The binder covered a mixed surface on carbon monoxide dehydrogenase subunit G (CoxG), a bacterial protein. Two loops and an adjoining strand met the side of a helix there, forming a largely nonpolar patch with charged residues around its rim. Every structure and every effect on binding described here was predicted by computation, and none was measured.

Target sequence: MDIAGSYTFDVPPERVWSLLMDPAVISSCIPGCDTFEATAENSYRAKLTVALAAITGSYDGIVTLSDLVPHTSYRLTAEGKGRPGFVKGSAAITLRTDGATTTVDVAGTVQTGGPIARLGQRLIGGVSKMMMDRFFVSMVEISRAYDRAIADDSARRAKT

Starting binder, an 84-residue minibinder: SNEEEYKKMSKSELLKLMIKTLDLKMMAIEFPVVEIETYIANVEEDGGATEEQIRQKRERVRSFEEVYRDLMEPYRFLRRLYLQ

Here is the predicted structure of the unmutated complex.
């Protein structure tokens, strides 16, 4: 089933890209994320706790980024598995700029299997959209402090 | 509850625990909202509900959203502290 969203950042695409590529930022924006660890370049293993009634539980996931065009676009694939079932997703992520503002467009699909599939595609789509919105709204909030974080990091590096 | 265990935790570990707790409670509120919205979409497609029944469902969603906003404020604050 299809999911989509658009999220506006008041920063240039280079800064949005840096947030999207930072595992520490990503992990802080994923709802329920317990761990998020790189296993290779652009490949990650995650553990999540999900508190969604009938699908509540721990999930193990794999996230892979591909087709990277810096500051412009990439693809994401994700797979998650837990006792309630499995979830597979893929998305195309595109950055559009009008100078000082960047809009991130997300277009993807979600598939489910096992007991979780009994919830039906419309409910699974709604949950997936809710999780995606939480991720990007959280990232927009981080972007508002981005310049300060970069300045602090540069100062810390200068002292080592 | 493990008060002694909490006393041994660093500030960073406590913030992470509190953020995680709020995150899960926010999910527990979001799910009923998605369930109600799914119900409304289904009945609008297939029929079987009156305008008043749909209005009552939407009023319930607004009640959940009020609780959610109350959790969102401390959640965002704690995240700002943790990410510093």
């Amino acid at each position: 089933m299809d999911i989509a969203g658009s999220y506006t950042f008041d920063v240039p695409p280079e800064r949005v890209w840096s947030l999207l590529m930072d595992p520490a930022v990503i992990s802080s924006c994923i709802p329920g994320c317990d761990t998020f660890e790189a296993t290779a370049e652009n490949s990650y293993r995650a553990k999540l706790t999900v508190a969604l009634a009938a699908i509540t539980g721990s999930y193990d996931g794999i996230v892979t980024l591909s087709d990277l065009v810096p500051h412009t676009s990439y693809r994401l694939t994700a797979e998650g598995k837990g006792r309630p079932g499995f979830v597979k997703g893929s998305a195309a992520i595109t950055l559009r700029t009008d100078g000082a503002t960047t809009t991130v467009d997300v277009a993807g699909t979600v598939q489910t299997g096992g007991p979780i599939a009994r919830l039906g595609q419309r409910l699974i789509g709604g949950v997936s959209k809710m999780m995606m919105d939480r991720f990007f709204v959280s990232m927009v909030e981080i972007s508002r402090a981005y310049d300060r974080a970069i300045a602090d990091d540069s100062a810390r590096r200068a002292k080592t | 509850s493990n008060e002694e265990e909490y006393k041994k935790m660093s500030k960073s570990e406590l913030l992470k625990l509190m953020i995680k707790t709020l995150d899960l409670k926010m999910m527990a509120i979001e799910f009923p909202v998605v369930e109600i919205e799914t119900y409304i979409a289904n009945v609008e497609e297939d029929g079987g509900a009156t305008e008043e029944q749909i209005r009552q469902k939407r009023e319930r969603v607004r009640s959940f959203e009020e609780v959610y906003r109350d959790l969102m404020e401390p959640y965002r604050f704690l995240r700002r502290l943790y990410l510093q």

The binder's second helix lay across target loop residues P31, G32 and A51 to A53, and along the target helix running from R122 to R134. Its third helix reached target S28, E141 and I142. Each candidate was made from the template, meaning the best design up to that point, and compared with it.

## Candidate 1: position 42

Mutating N to D at position 42 left predicted affinity about the same. In the binder's second helix, N42 had hydrogen-bonded to target R122, and D42 formed a salt bridge with the same arginine. One favorable polar interaction seems to have replaced another, and the template was kept.

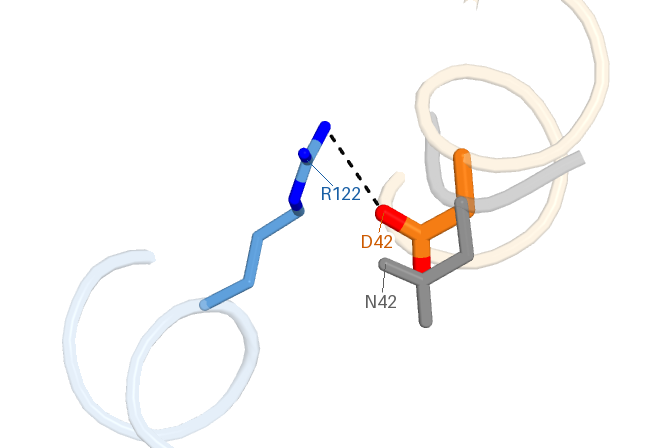
N to D at position 42 beside target R122, with the old side chain gray, the new one orange and the target's residues blue. Throughout, dashed lines are the polar contacts of just the one model drawn; the text follows the consensus of the predictions, so the two can differ.

## Candidate 2: positions 30, 34 and 79

This candidate combined E to Q at position 30, V to W at position 34 and R to T at position 79, and was predicted to bind far more weakly. In the template, E30 paired with target R134, V34 sat against target L123, G126 and V127, and R79 bonded to target S28 and E141. The candidate could not be placed reliably on the target. Lost charges or a crowded tryptophan could be responsible, but their effects could not be separated.

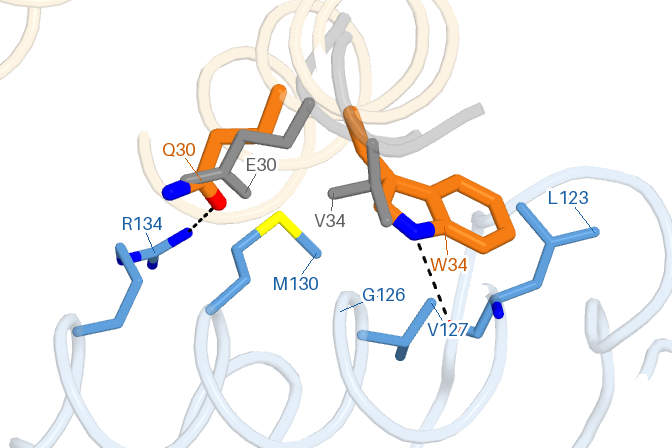
V to W at position 34 and E to Q at position 30, with target L123, G126, V127, M130 and R134.

## Candidate 3: position 31

Changing F to H at position 31 was predicted to diminish binding sharply. The phenylalanine had rested among target L52, A53 and V127, and with histidine no dependable binding arrangement emerged. Histidine keeps a ring but adds polar nitrogens, which these nonpolar neighbors probably could not satisfy.

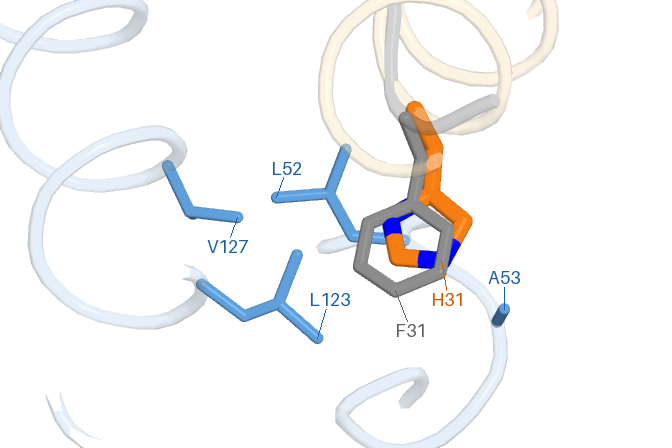
F to H at position 31, with target L52, A53, L123 and V127.

## Candidate 4: position 45

With E to N at position 45, predicted affinity decreased. E45, in the second helix, had formed a salt bridge with target R122, whereas the shorter, neutral asparagine only grazed it. Charge and reach both plausibly mattered here.

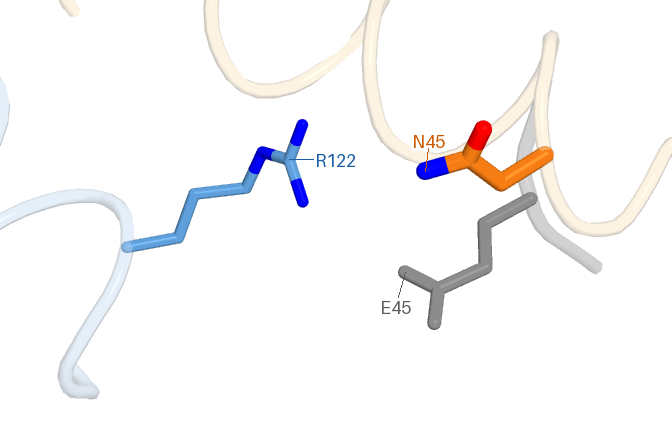
E to N at position 45, with target R122.

## Candidate 5: position 84

The mutation Q to R at position 84 made no real difference to predicted binding. Neither side chain at this final position of the binder held a lasting contact with the target, so the added charge apparently had little to act on. The template stayed.

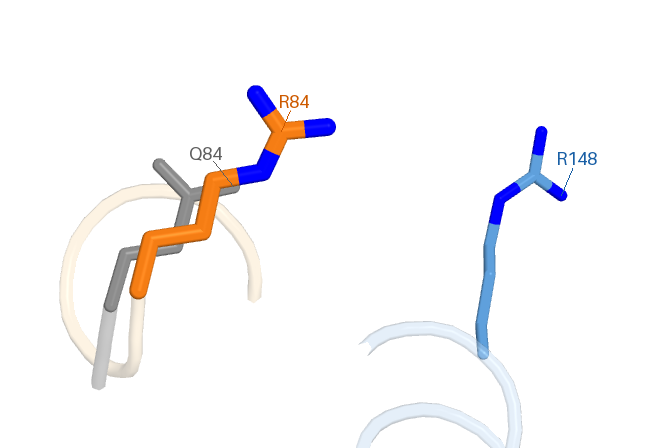
Q to R at position 84, with target R148.

## Candidate 6: position 83

A candidate with L to V at position 83 ranked about level with the template and was not adopted. L83, in the third helix, had leaned on target I142, but valine only brushed D147 and I150 as the binder settled differently. Binder K20 and D23 lost contacts at target P31 and G32, while binder M26, M72 and Y75 gained them with target R134, V137 and S138, respectively. These changes may have balanced out.

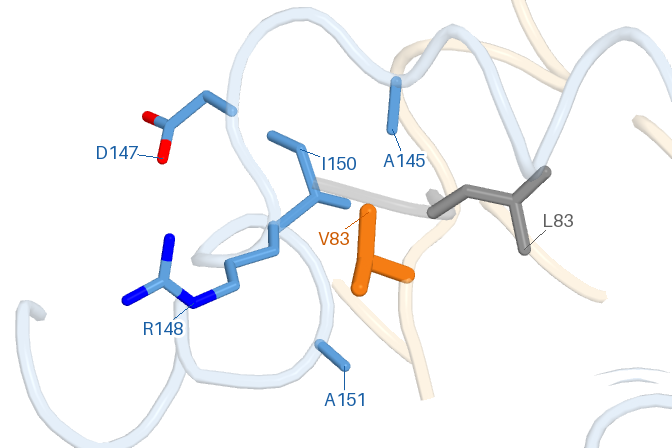
L to V at position 83, with the old binder laid onto the new pose and target A145, D147, R148, I150 and A151 drawn.

## Candidate 7: position 30

Mutating E to F at position 30 gave what was expected to be a much weaker binder. E30 had lain against target M130 and formed a salt bridge with R134, and the candidate had no trustworthy placement. The charge was gone, but the likelier problem was a bulky, rigid ring where the binder's helix passed close to the target's.

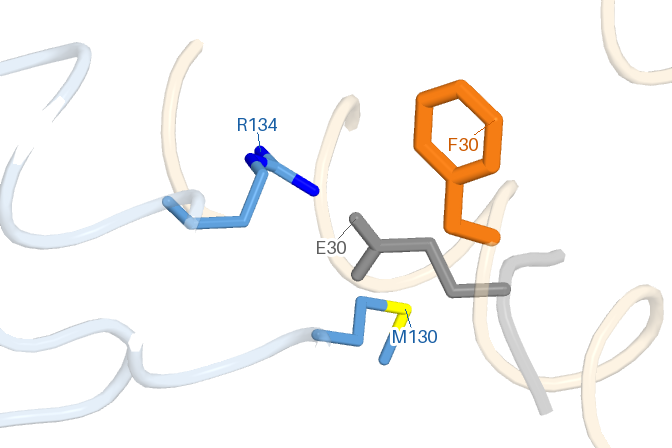
E to F at position 30, with target M130 and R134.

## Candidate 8: positions 20, 31 and 83

Together, K to N at position 20, F to I at position 31 and L to V at position 83 greatly decreased predicted affinity. How this candidate would sit was uncertain. It lacked both the lysine that had paired with target D34 and the ring that had met target L52, A53 and V127. V83 had been tolerated alone, so suspicion fell on the other two mutations without singling out either.

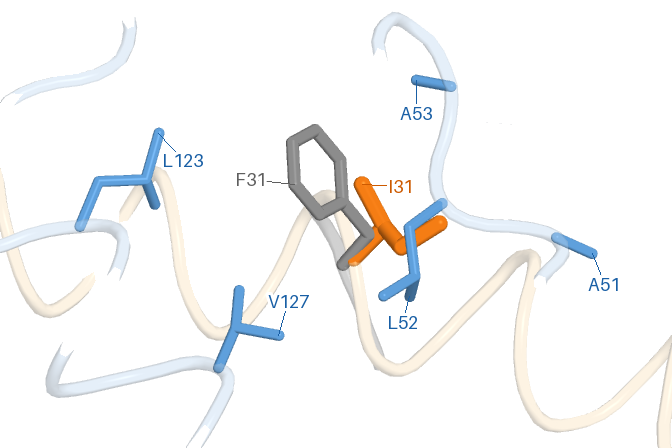
F to I at position 31, with the variant laid onto the earlier design's pose and target A51, L52, A53, L123 and V127 drawn.

## Candidate 9: position 31

The candidate carrying F to S at position 31 was predicted to bind more weakly. Serine still touched target L52 but no longer reached A53 or V127. Binder L24 also lost target A51, and binder E35 lost L123. A small polar group presumably left the nonpolar patch poorly covered, though the contacts did not show why it cost less than histidine.

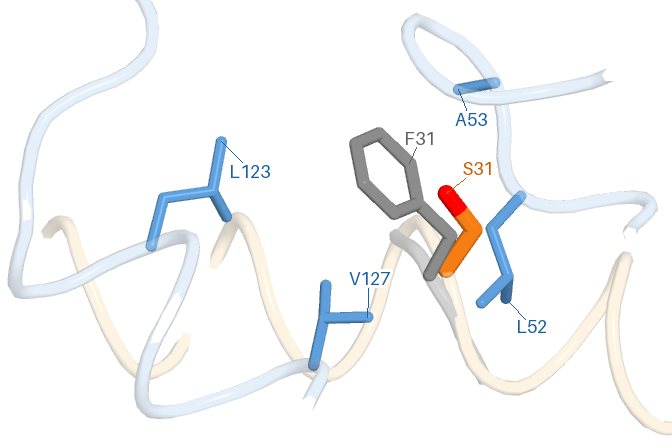
F to S at position 31, with target L52, A53, L123 and V127.

## Candidate 10: position 79

Predicted affinity decreased with R to F at position 79. From the third helix, arginine had hydrogen-bonded to target S28, including its backbone, and formed a salt bridge with E141. Phenylalanine lay against S28, S138 and I142 but could make neither kind of bond. Binder L24 and M27 also lost contacts along target T49 to A51. The new nonpolar contact apparently did not repay these losses.

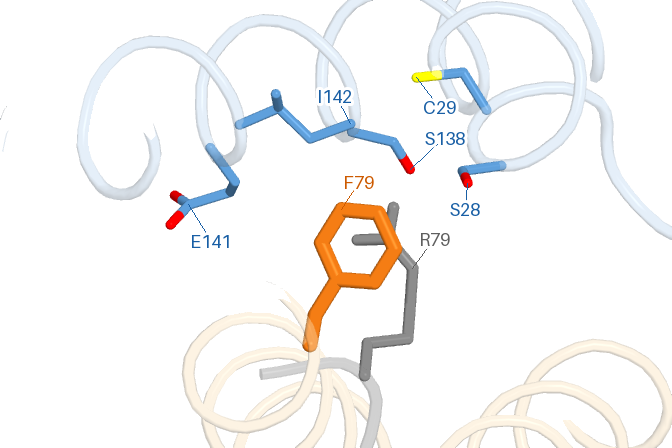
R to F at position 79, with target S28, C29, S138, E141 and I142.

## Candidate 11: positions 30, 42 and 80

Combining E to G at position 30, N to D at position 42 and R to K at position 80 was predicted to boost binding, and this candidate became the template. G30 gave up the salt bridge to target R134 and scarcely met M130. D42 paired with target R122, while K80, replacing an arginine with no persistent contact, lay near the similarly positive target R148.

Elsewhere, binder D23 gained a backbone hydrogen bond with target R134, binder M26 came against that arginine, and binder M27 reached target M131. Removing the side chain at position 30 may have let these neighbors settle closer, which would fit the result with phenylalanine. However, D42 alone had been neutral and the other mutations were never isolated, so the credit belonged to the combination.

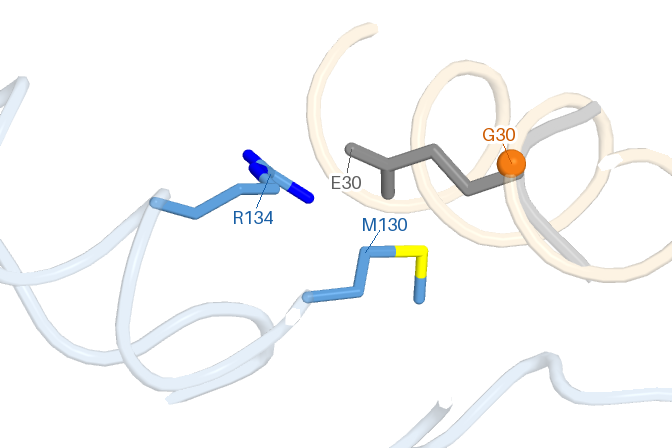
E to G at position 30, with target M130 and R134.

## Candidate 12: position 20

Against the new template, K to E at position 20 ranked far lower. K20, in the second helix, had formed a salt bridge with target D34, whereas glutamate held no stable contact and was probably repelled. Binder D23 also lost hydrogen bonds to target G32 and R134. New contacts elsewhere, including one from binder Y68 to R134, did not compensate.

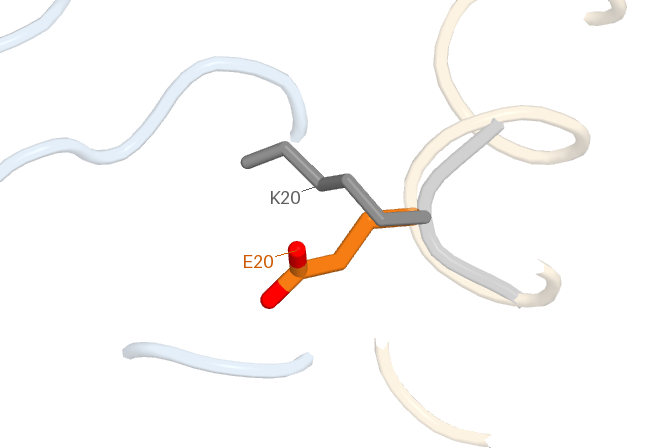
K to E at position 20, with the old binder laid onto the new pose and no target residue close enough to be drawn.

## Candidate 13: position 75

Substituting Y to E at position 75 was predicted to diminish binding greatly. Both side chains, in the third helix, made only glancing contact with target R134 and S138, and binder Y82 gained a contact with target S28. The contacts did not explain so large a drop.

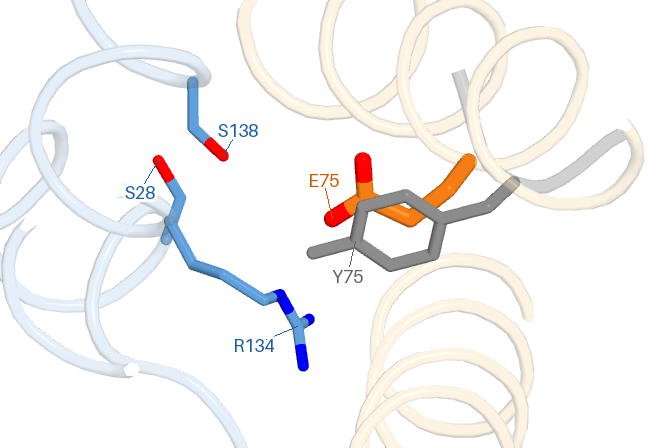
Y to E at position 75, with target S28, R134 and S138.

## Candidate 14: position 23

With D to N at position 23, the design was expected to be a far weaker binder. D23, in the second helix, had touched target P31, hydrogen-bonded to the backbone of G32, and held R134 through both a salt bridge and a backbone hydrogen bond. Asparagine kept only the P31 contact, and binder V34 lost target L123. Because the two side chains are nearly the same shape, the carboxylate's charge and ability to accept hydrogen bonds were probably what counted.

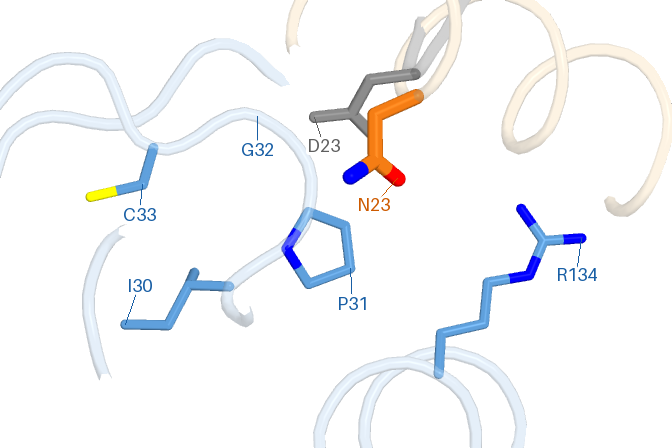
D to N at position 23, with target I30, P31, G32, C33 and R134.

## Candidate 15: position 41

Predicted affinity was essentially unchanged by A to V at position 41. Valine still rested against target R122, although a backbone hydrogen bond to it disappeared, as did the contact between binder E35 and target L123. This edge of the interface seemed to accept extra bulk without rewarding it, and alanine was retained.

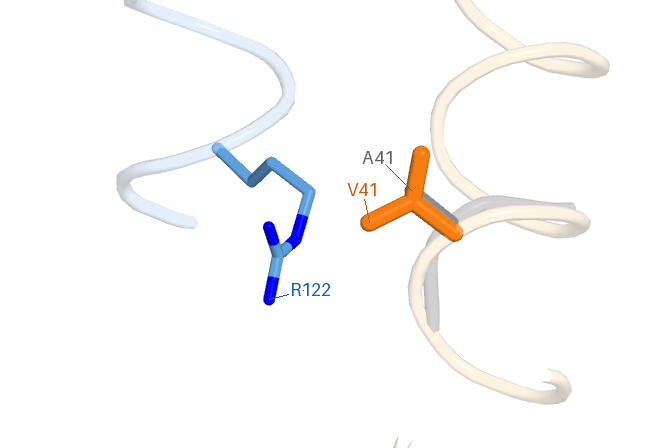
A to V at position 41, with target R122.

## Candidate 16: position 32

The candidate with P to K at position 32 was predicted to bind more tightly and became the template. Neither residue engaged the target consistently, and the only other change was that binder E35 no longer touched target L123, so the contacts offered no explanation. Proline lacks the backbone NH that a helix uses for hydrogen bonding, and replacing it may have steadied the second helix beside F31.

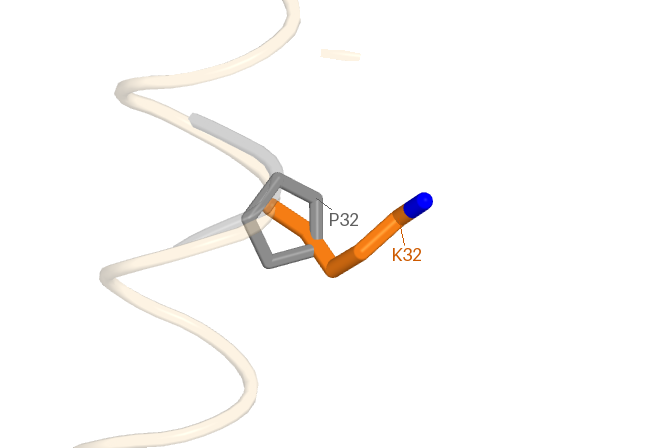
P to K at position 32, with no target residue close enough to be drawn.

## Candidate 17: position 27

Changing M to L at position 27 decreased predicted affinity. From the second helix, methionine had reached target P31, V50, A51, L52 and M131, but leucine kept only P31. Binder F31 traded target A53 for V50, M130 and M131, and binder D23 lost its backbone hydrogen bond with R134. The shorter, branched side chain probably could not extend as far into this nonpolar site.

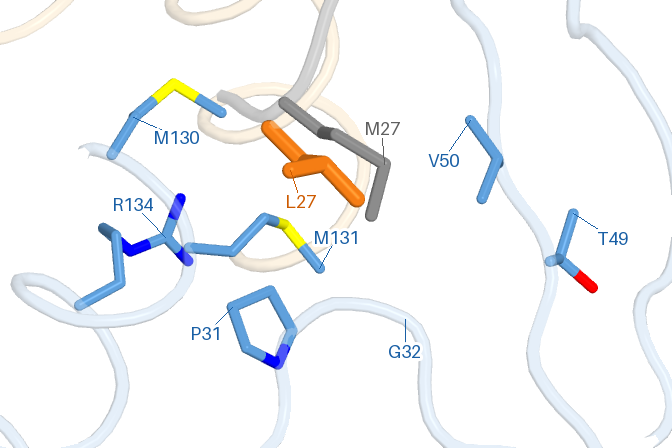
M to L at position 27, with target P31, G32, T49, V50, M130, M131 and R134.

## Candidate 18: position 27

The mutation M to Y at position 27 gave a design predicted to bind much more weakly. Tyrosine kept target P31, L52 and M131 and added M130 and R134, but gave up V50 and A51. Binder K20 lost its salt bridge with target D34, binder D23 lost P31 and G32, and binder R76 came near the like-charged target R144. The rigid ring likely displaced neighboring interactions that flexible methionine had accommodated.

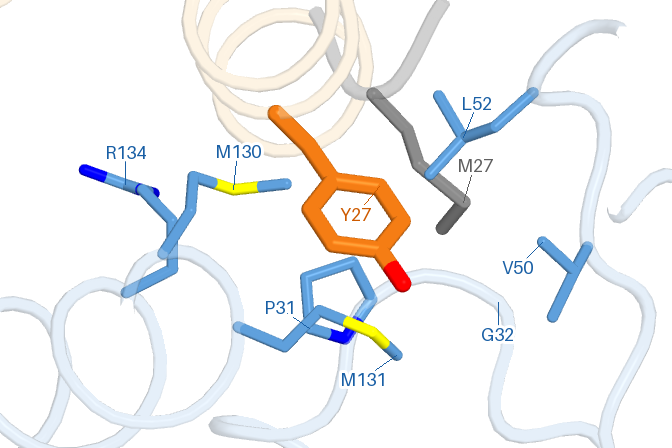
M to Y at position 27, with target P31, G32, V50, L52, M130, M131 and R134.

## What the target wanted

The best design was candidate 16, which carried G30, K32, D42 and K80. It ranked far higher than the starting binder, and its interface was predicted with confidence.

Final sequence: SNEEEYKKMSKSELLKLMIKTLDLKMMAIGFKVVEIETYIADVEEDGGATEEQIRQKRERVRSFEEVYRDLMEPYRFLRKLYLQ

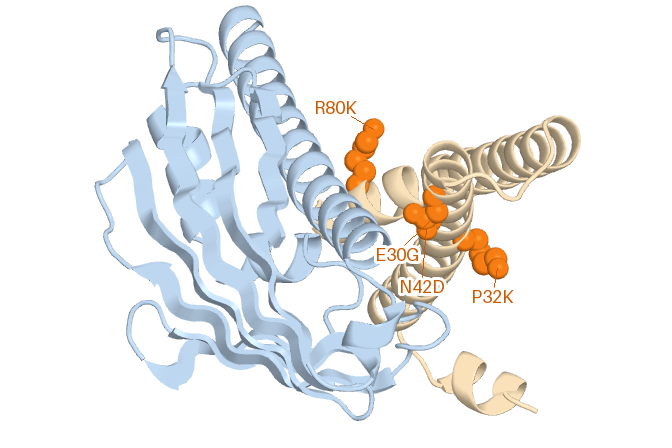
The whole final complex, with the target pale blue, the binder pale orange and the side chains that differ from the start as orange spheres.

The predictions favored a nonpolar center on the binder's second helix: a long, flexible methionine at 27 between the target's loops, and phenylalanine at 31 against target L52, A53, L123 and V127. Binder L24, V34 and T38 extended that surface, though none was tested alone.

Around the center, they favored complementary charges: lysine at 20 for target D34, aspartate at 23 for target R134 and the G32 backbone, glutamate at 45 for target R122, and arginine at 79 near target S28 and E141. Tyrosine at 75, which hydrogen-bonded to target R134 in the final model, was also worth keeping. Lysine was preferred to proline at 32, and glycine suited position 30, at least alongside D42 and K80. Positions 41, 42, 83 and 84 tolerated the single mutations tried.

The changes to avoid, by these predictions, were aromatic bulk at 27 or 30, leucine at 27, polar side chains at 31, glutamate at 75, and removing or reversing the charges at 20, 23, 45 and 79.